# An antibody interface with an AsnC/Lrp domain, swap by swap

The target was a Raineyella protein containing the ligand-binding domain of an AsnC/Lrp transcription regulator. Its binding site combined a helical face, neighboring strands and nearby loops.

Target sequence, possibly one domain of the protein: MVGTAEAGATQVAAAQVEAYVLVQTEVGRSEEVTAAIRSIAGVVHADGVTGPYDVIVRAHATDMMALGRLIRAVQEVDGIARTVTCPVMAE

Starting antibody Fv: VH: QVQLVQSGAEVKKPGASVKVSCKAFGYTFTNYDIHWVRQAPGQGLEWVGWINISKGKKNYAQKFQGRVTMTRDTSISTAYMELSRLRSDDTAVYYCARYDFLFNSLDIWGQGTMVTVSS VL: DIQMTQSPSSVSASVGDRVTIACRASESVMFLLNWYQQRPGKAPQLLIYAAKKLHSGVPSRFSGSGSGTDFTLTINSLQPEDFATYYCQQDFLDSWTFGGGTKLEIK

Here is the predicted structure of the unmutated complex.
């Protein structure tokens, strides 16, 4: 019943919840942290950036609880100094 | 019910140490940080530090470096803050609070523990 | 450390009034600014996160605004339970500093 009940939305690109995660890394570890984050299930992409944060992550999950677990997994990557979670607003 | 319950009030002499406990109920303790915040009588809130419960990483306000130690025991869902070489100006209510990474805020607070330092 | 300055330090108001409380950061904290309410003799409680987002269960008469260095908390149509002290707090850097507080007293 899964595909039929949510056919168009869940099959293509329907994300139930999404977030950006802003990441500060320890000095000199931005590239290794970016690579590690990309391997986490639910991370859509992660990019090294300039500015007050070093990596911007886009992530998605089926619900807020799953998003919380994903953010936790990101935060536990070695070399991260700090994360800030920015849930995407539905509009 | 999600809550943080702290140990009872303490009276200490200058030079002593105090260890305050903070027990978590109703949530997965290892998924959050615990922050410690104090409030001297009639004064505002002052951040002391945090501890990451899962990995034990800590960060202390510079003012408390060398005098504060934050620990946790995950088997009993309890965080601790120990402050040594107490002075009279350490007299305050000490709060623990849960940090929610999803909303970047201190969303659940303990009831506070009064620590009085007097001769 | 980022210094957080609140003004005024106290304000007297009546039930039904509109009150605005200001918070200024010594350097930009982007939108990473929280507001807490502390009733007399009680622990603080989260009101607003990310400058303007209401925490679950917070009445809609509370609102937050601002970004960067200048932030405000507004309380529309004050209720008896709103007489408390309000603290802003930055969550941008690893120092988690609070403003000095604004005591809201009944007139």
């Amino acid at each position: 019943m899964v595909g039929t009940a949510e056919a168009g939305a869940t099959q293509v690109a329907a994300a139930q919840v999404e977030a950006y995660v802003l990441v500060q890394t320890e000095v000199g570890r931005s590239e290794e942290v970016t690579a590690a984050i990309r391997s986490i299930a639910g991370v859509v992409h992660a990019d090294g950036v300039t500015g007050p944060y070093d990596v911007i992550v886009r992530a998605h999950a089926t619900d807020m609880m799953a998003l919380g677990r994903l953010i936790r997994a990101v935060q536990e990557v070695d070399g991260i100094a700090r994360t800030v979670t920015c849930p995407v607003m539905a509009e | 019910q999600v809550q943080l319950v702290q140990s009872g009030a303490e009276v200490k002499k200058p030079g002593a140490s105090v260890k305050v406990s903070c027990k978590a109920f109703g949530y997965t303790f290892t998924n959050y940080d615990i922050h410690w915040v104090r409030q001297a009588p009639g004064q505002g809130l002052e951040w002391v530090g945090w501890i990451n419960i899962s990995k034990g990483k800590k960060n202390y306000a510079q003012k408390f470096q060398g005098r504060v130690t934050m620990t946790r025991d995950t088997s009993i869902s309890t965080a601790y803050m120990e402050l040594s070489r107490l002075r009279s100006d350490d007299t305050a209510v000490y709060y623990c609070a849960r940090y929610d990474f999803l909303f970047n805020s201190l969303d659940i607070w303990g009831q506070g523990t009064m620590v009085t330092v007097s001769s | 450390d980022i210094q957080m300055t609140q003004s005024p330090s106290s304000v007297s108001a009546s039930v039904g009034d509109r009150v605005t409380i200001a918070c200024r950061a010594s350097e930009s904290v982007m939108f990473l600014l929280n507001w807490y309410q502390q009733r007399p003799g009680k622990a603080p409680q989260l009101l607003i996160y990310a400058a303007k987002k209401l925490h679950s269960g917070v009445p809609s008469r509370f609102s937050g605004s601002g970004s960067g260095t200048d932030f405000t908390l507004t309380i529309n149509s004050l209720q008896p339970e709103d007489f408390a002290t309000y603290y802003c707090q930055q969550d941008f850097l690893d120092s988690w500093t609070f403003g000095g507080g604004t005591k809201l007293e009944i007139k």

All structures and binding effects here were computed, not measured. Antibody residues are marked heavy or light, and unmarked residues belong to the target. Numbering runs sequentially along each chain rather than following an antibody scheme.

## The heavy chain along the helix and adjoining strand

The first candidate, heavy N31H/N52R/F103Y, was predicted to favor binding when applied to the starting design. Heavy H31 rested against R72, which the asparagine had only grazed. Heavy R52 extended a faint contact with Q75 to E76, I80 and A81, while heavy Y103 kept an aromatic ring on M64. The longer side chains may have covered the surface better, but no single swap could be credited. All three were carried forward.

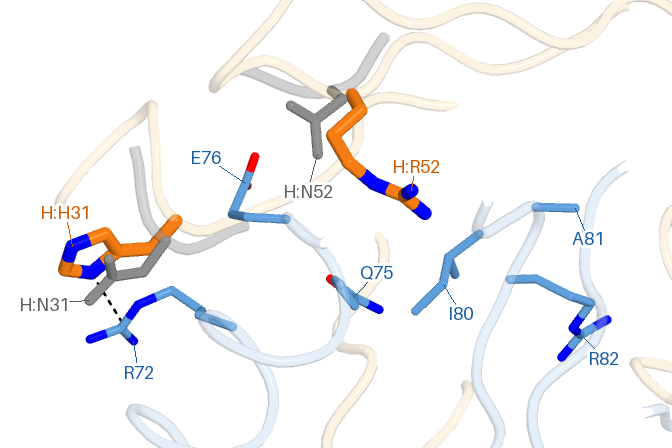
Heavy N52R and N31H are shown near R72, Q75, E76, I80 and A81, with old side chains gray, new ones orange and target residues blue. Dashes in these pictures mark polar contacts in a single prediction; the discussion ignores those that don't recur across predictions.

Grafting heavy K57L onto the best design so far improved its predicted grip, and the swap was kept. The lysine had formed a salt bridge with E26 and a hydrogen bond to the I80 backbone, whereas leucine merely brushed I80 and A81. Nearby, heavy R52 gained a hydrogen bond to the A81 backbone, and heavy K55 lost a salt bridge with E76. Charged groups must shed water to pair up, so the lysine's contacts may have been worth less than they looked.

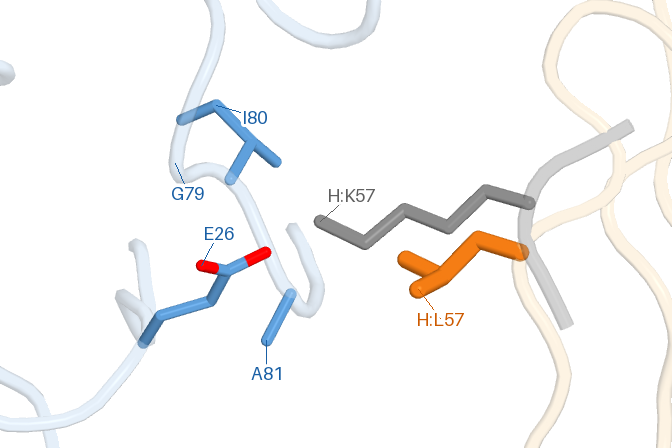
Heavy K57L is shown with E26, I80 and A81.

Scoring heavy K55H/F101A suggested essentially unchanged binding, so the pair was not adopted. Heavy K55 had lain against E76 and hydrogen-bonded to its backbone, while histidine only skimmed Q75 and E76. Heavy A101 gave up the ring's packing against Q75 but retained the main-chain hydrogen bond to T85. Heavy R52 switched from hydrogen bonding with Q75 to packing against it, perhaps offsetting some of the loss.

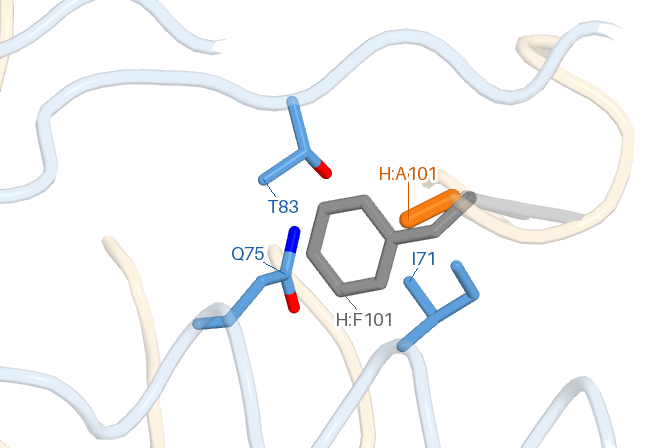
Heavy F101A is shown with I71, Q75 and T83.

Applied to the best design so far, heavy K55M was predicted to disfavor binding and was dropped. Methionine still leaned on E76 but could not donate a hydrogen bond to its backbone. The lysine's charged tip therefore seemed useful, although the preceding candidate had lost the same bond without a net penalty when a second swap came with it.

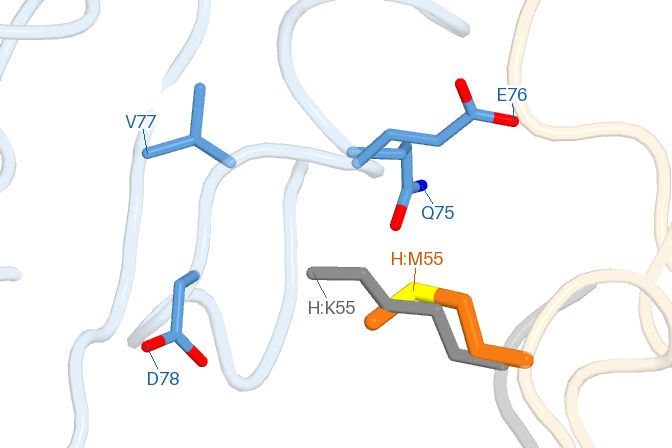
Heavy K55M is shown with Q75, E76, V77 and D78.

## The heavy and light loops around R72, Q75 and R82

Adding heavy F101T and light D94R loosened the modelled grip, and neither was retained. Threonine preserved the phenylalanine's contacts with Q75 and T85, though heavy R52 lost its hydrogen bond to Q75. Light D94 had sat at the fringe of Q24 and R82, whereas arginine packed against Q24 and hydrogen-bonded to the T25 backbone. A positive charge near R82 may have outweighed those gains, but the two swaps were not tested separately.

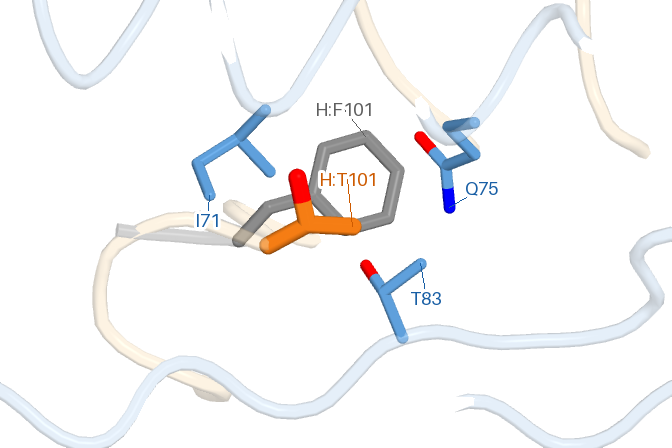
Heavy F101T is shown with I71, Q75 and T83.

Scoring heavy H31E pointed to poorer predicted binding, so histidine stayed. In the best design so far, it both packed against R72 and hydrogen-bonded to it. Glutamate kept the packing and formed a salt bridge, so the contacts alone did not explain the decline. One possibility was that the ion pair failed to repay the cost of stripping water from the carboxylate.

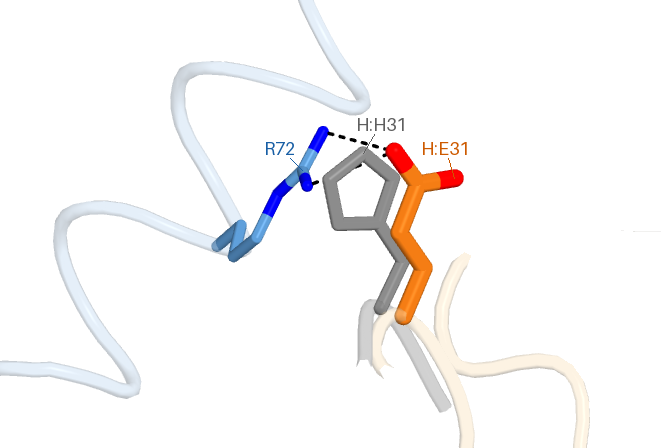
Heavy H31E is shown beside R72.

Applied together, heavy F101N and light D91V favored binding in the model, and this candidate became the best design so far. Heavy N101 maintained the Q75 and T85 contacts and added a hydrogen bond to T83. Light V91 surrendered the aspartate's salt bridge with R82 but kept its main-chain hydrogen bond there. Around them, light D94 gained a salt bridge with R82 and a hydrogen bond to Q24, and the light F92 backbone bonded to R82. Heavy R52 again lost its hydrogen bond to Q75, a loss that had now accompanied neutral, worse and better outcomes.

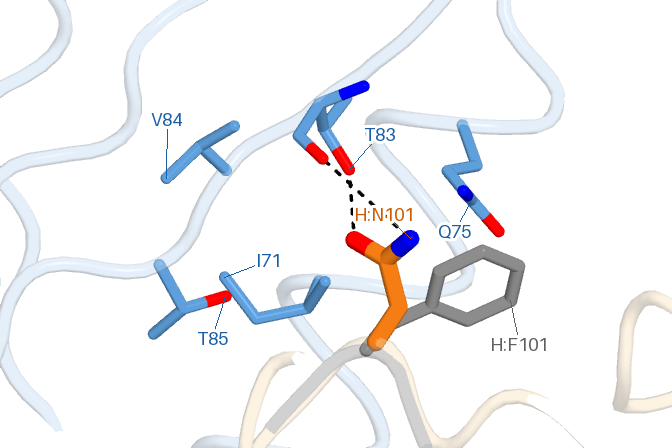
Heavy F101N is shown with Q75, T83 and T85.

The reverse swap, light V91D, weakened the predicted grip and was discarded. Aspartate recovered its salt bridge with R82, while light D94 lost its bonds to R82 and Q24. This candidate isolated valine as a contributor, at least alongside heavy N101. Two nearby carboxylates may have competed for the same arginine.

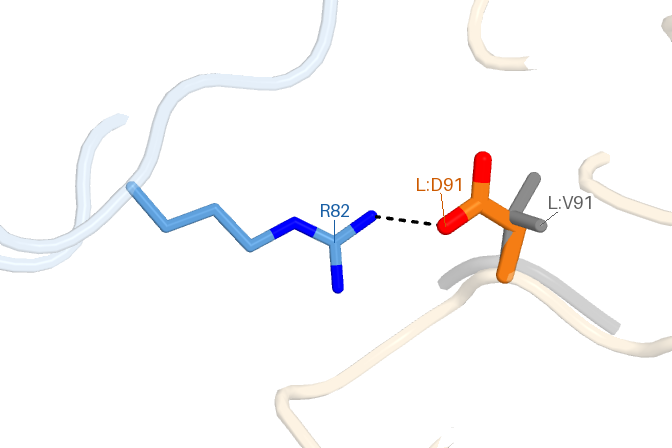
Light V91D is shown beside R82.

Scoring light W96L suggested better binding in the model, and leucine was carried forward. Tryptophan had pressed against R82, which leucine scarcely reached. R82 also lost its salt bridge with light D94 and a hydrogen bond with the light L93 backbone, while heavy R52 gained packing against Q75. These changes did not readily explain the improvement, though removing a bulky ring might have eased crowding.

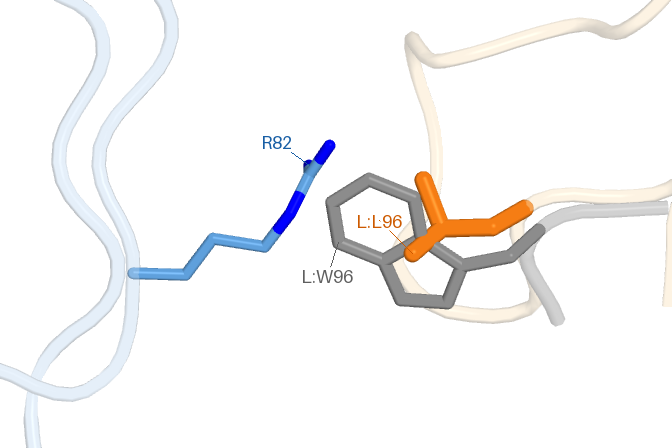
Light W96L is shown beside R82.

## The strand at T85 and the surrounding patches

Applied to the best design so far, heavy N104S was computed to disfavor binding and was set aside. Serine preserved the hydrogen bond to the T85 backbone but lost the asparagine's packing on that residue. Heavy R52 also lost its bond to A81. New light-chain contacts with R82, C86 and M89 apparently did not compensate, suggesting that the fit at T85 mattered beyond the hydrogen bond.

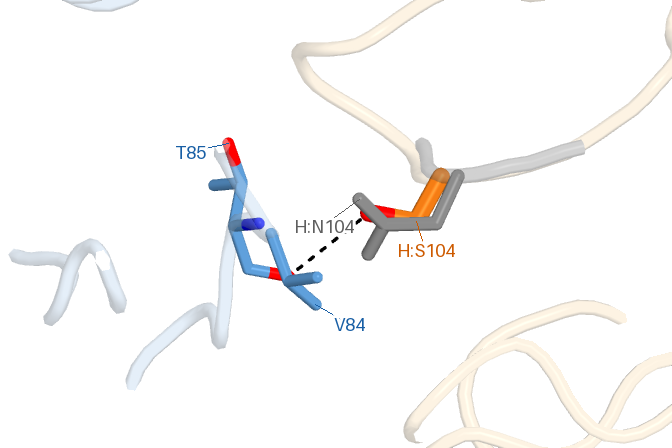
Heavy N104S is shown with V84 and T85.

Grafting on light F92Y left the predicted grip about the same, so phenylalanine remained. Both rings lay against P52 and Y53, and both residues made main-chain hydrogen bonds to Y53 and R82. Tyrosine lost the contact with L22, apparently at little cost, and its hydroxyl found no new partner on the target.

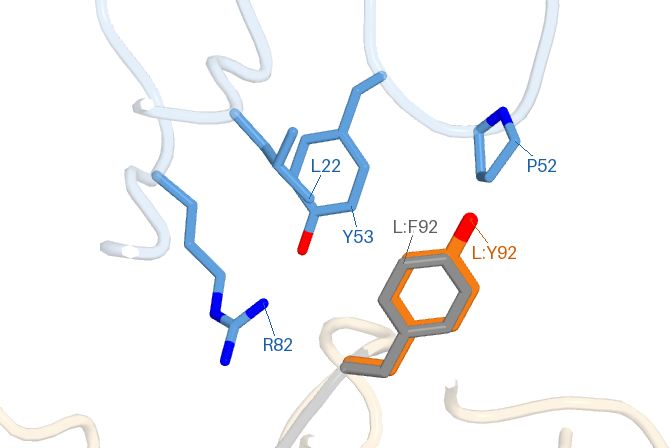
Light F92Y is shown with L22, P52, Y53 and R82.

Scoring heavy H31Y suggested no real change in predicted binding, and histidine was retained. At this stage either ring simply rested on R72. Flat rings can lie against arginine's planar charged group, which may have made these two interchangeable where glutamate was not.

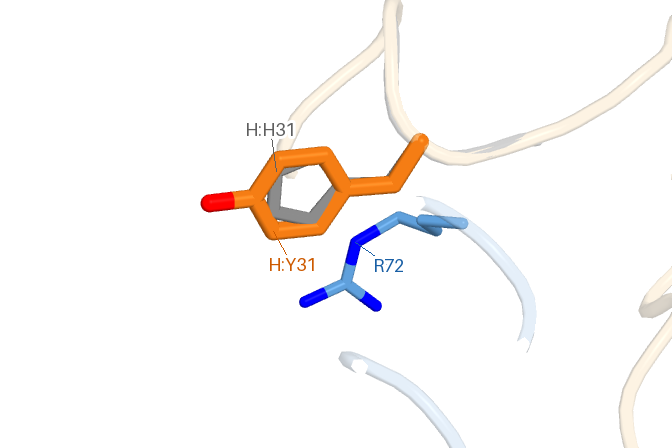
Heavy H31Y is shown beside R72.

Applied as a pair, heavy L102I and light F92Y were predicted to disfavor binding and were not kept. Heavy L102 had spanned M64, L67 and G68 on the helix, whereas isoleucine reached only G68. Light Y92 again lost L22, and heavy R52 lost its bond to A81. Because light F92Y alone had been neutral, isoleucine was the likelier cause. Its branch sits closer to the backbone than leucine's and probably fitted this hydrophobic patch less well.

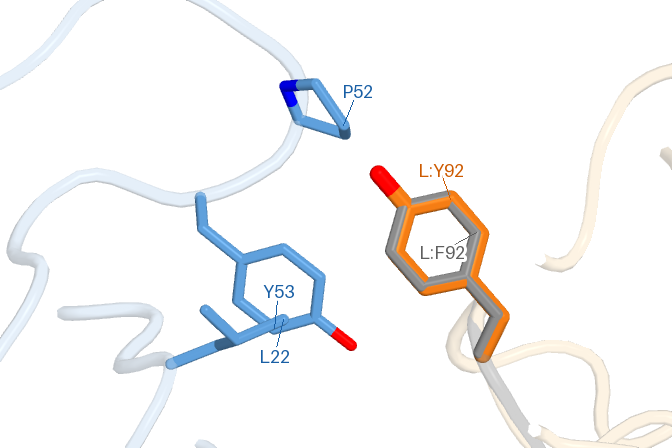
Light F92Y is shown with L22, P52 and Y53.

Grafting heavy N104F onto the best design so far greatly loosened its predicted grip, and the candidate was rejected. Asparagine had nestled against T85 and hydrogen-bonded to its backbone. With phenylalanine, the complex could not be modelled reliably, so its contacts were unknown. A large ring unable to form that bond plausibly did not suit the space beside the strand.

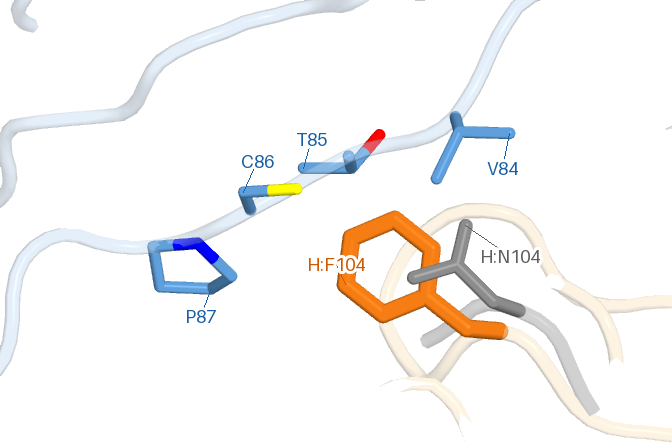
Heavy N104F is laid onto the earlier design's pose beside V84, T85, C86 and P87.

Scoring heavy H31Y/L57K/Y103F indicated far poorer predicted binding, and none of these swaps was adopted. The new rings still met R72 and M64, and heavy K57 packed against A81 as leucine had, while regaining the E26 salt bridge. Salt bridges also returned between heavy K55 and E76 and between light D94 and R82. However, heavy R52 lost its bond to A81, heavy L102 left G68, and light L93 left P52. Since heavy H31Y alone had been neutral, suspicion fell on the two reversions, of which only the lysine had been compared in isolation.

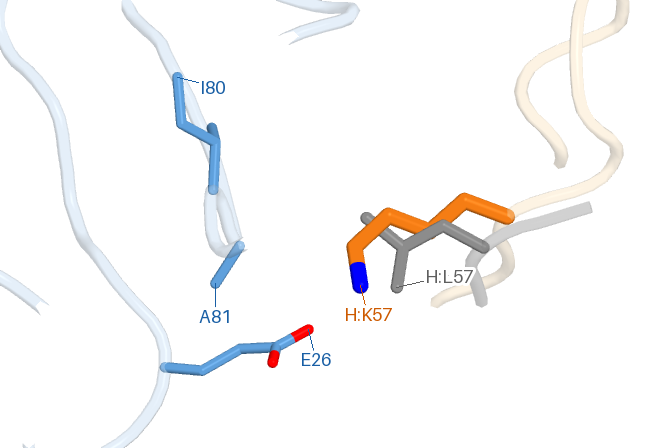
Heavy L57K is shown with E26, I80 and A81.

## The whole interface

The best design overall was the candidate that introduced light W96L, carrying heavy N31H/N52R/K57L/F101N/F103Y and light D91V/W96L. It was predicted to bind far better than the starting design, and its interface was modelled with confidence.

Final sequence: VH: QVQLVQSGAEVKKPGASVKVSCKAFGYTFTHYDIHWVRQAPGQGLEWVGWIRISKGLKNYAQKFQGRVTMTRDTSISTAYMELSRLRSDDTAVYYCARYDNLYNSLDIWGQGTMVTVSS VL: DIQMTQSPSSVSASVGDRVTIACRASESVMFLLNWYQQRPGKAPQLLIYAAKKLHSGVPSRFSGSGSGTDFTLTINSLQPEDFATYYCQQVFLDSLTFGGGTKLEIK

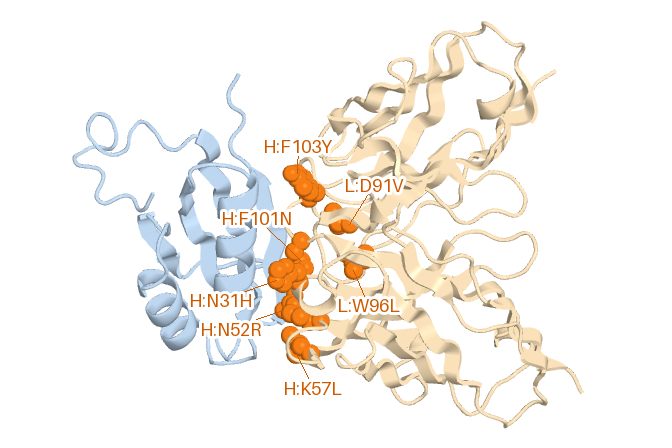
The whole final complex is shown with the target pale blue, the antibody pale orange and side chains that differ from the start as orange spheres.

Along the helix, the predictions favored leucine at heavy 102 against M64, L67 and G68, histidine or tyrosine at heavy 31 against R72, and lysine at heavy 55 beside E76 and D78. Along the strand, they favored asparagine at heavy 104 for T85 and leucine at heavy 57 for A81. Heavy R52, N101 and Y103 completed this surface, although their individual benefits were never isolated. The hydrogen bond from heavy R52 to the A81 backbone appeared worth protecting, since several poorer candidates lost it.

On the light chain, the predictions favored modest aliphatic side chains at positions 91 and 96 near R82, and accepted either phenylalanine or tyrosine at 92 against P52 and Y53. They argued against serine and especially phenylalanine at heavy 104, methionine at heavy 55, and probably isoleucine at heavy 102. They also discouraged adding charge merely to make a salt bridge: heavy E31, heavy K57 and light D91 each formed one, yet each was predicted to bind less well than an alternative that did not.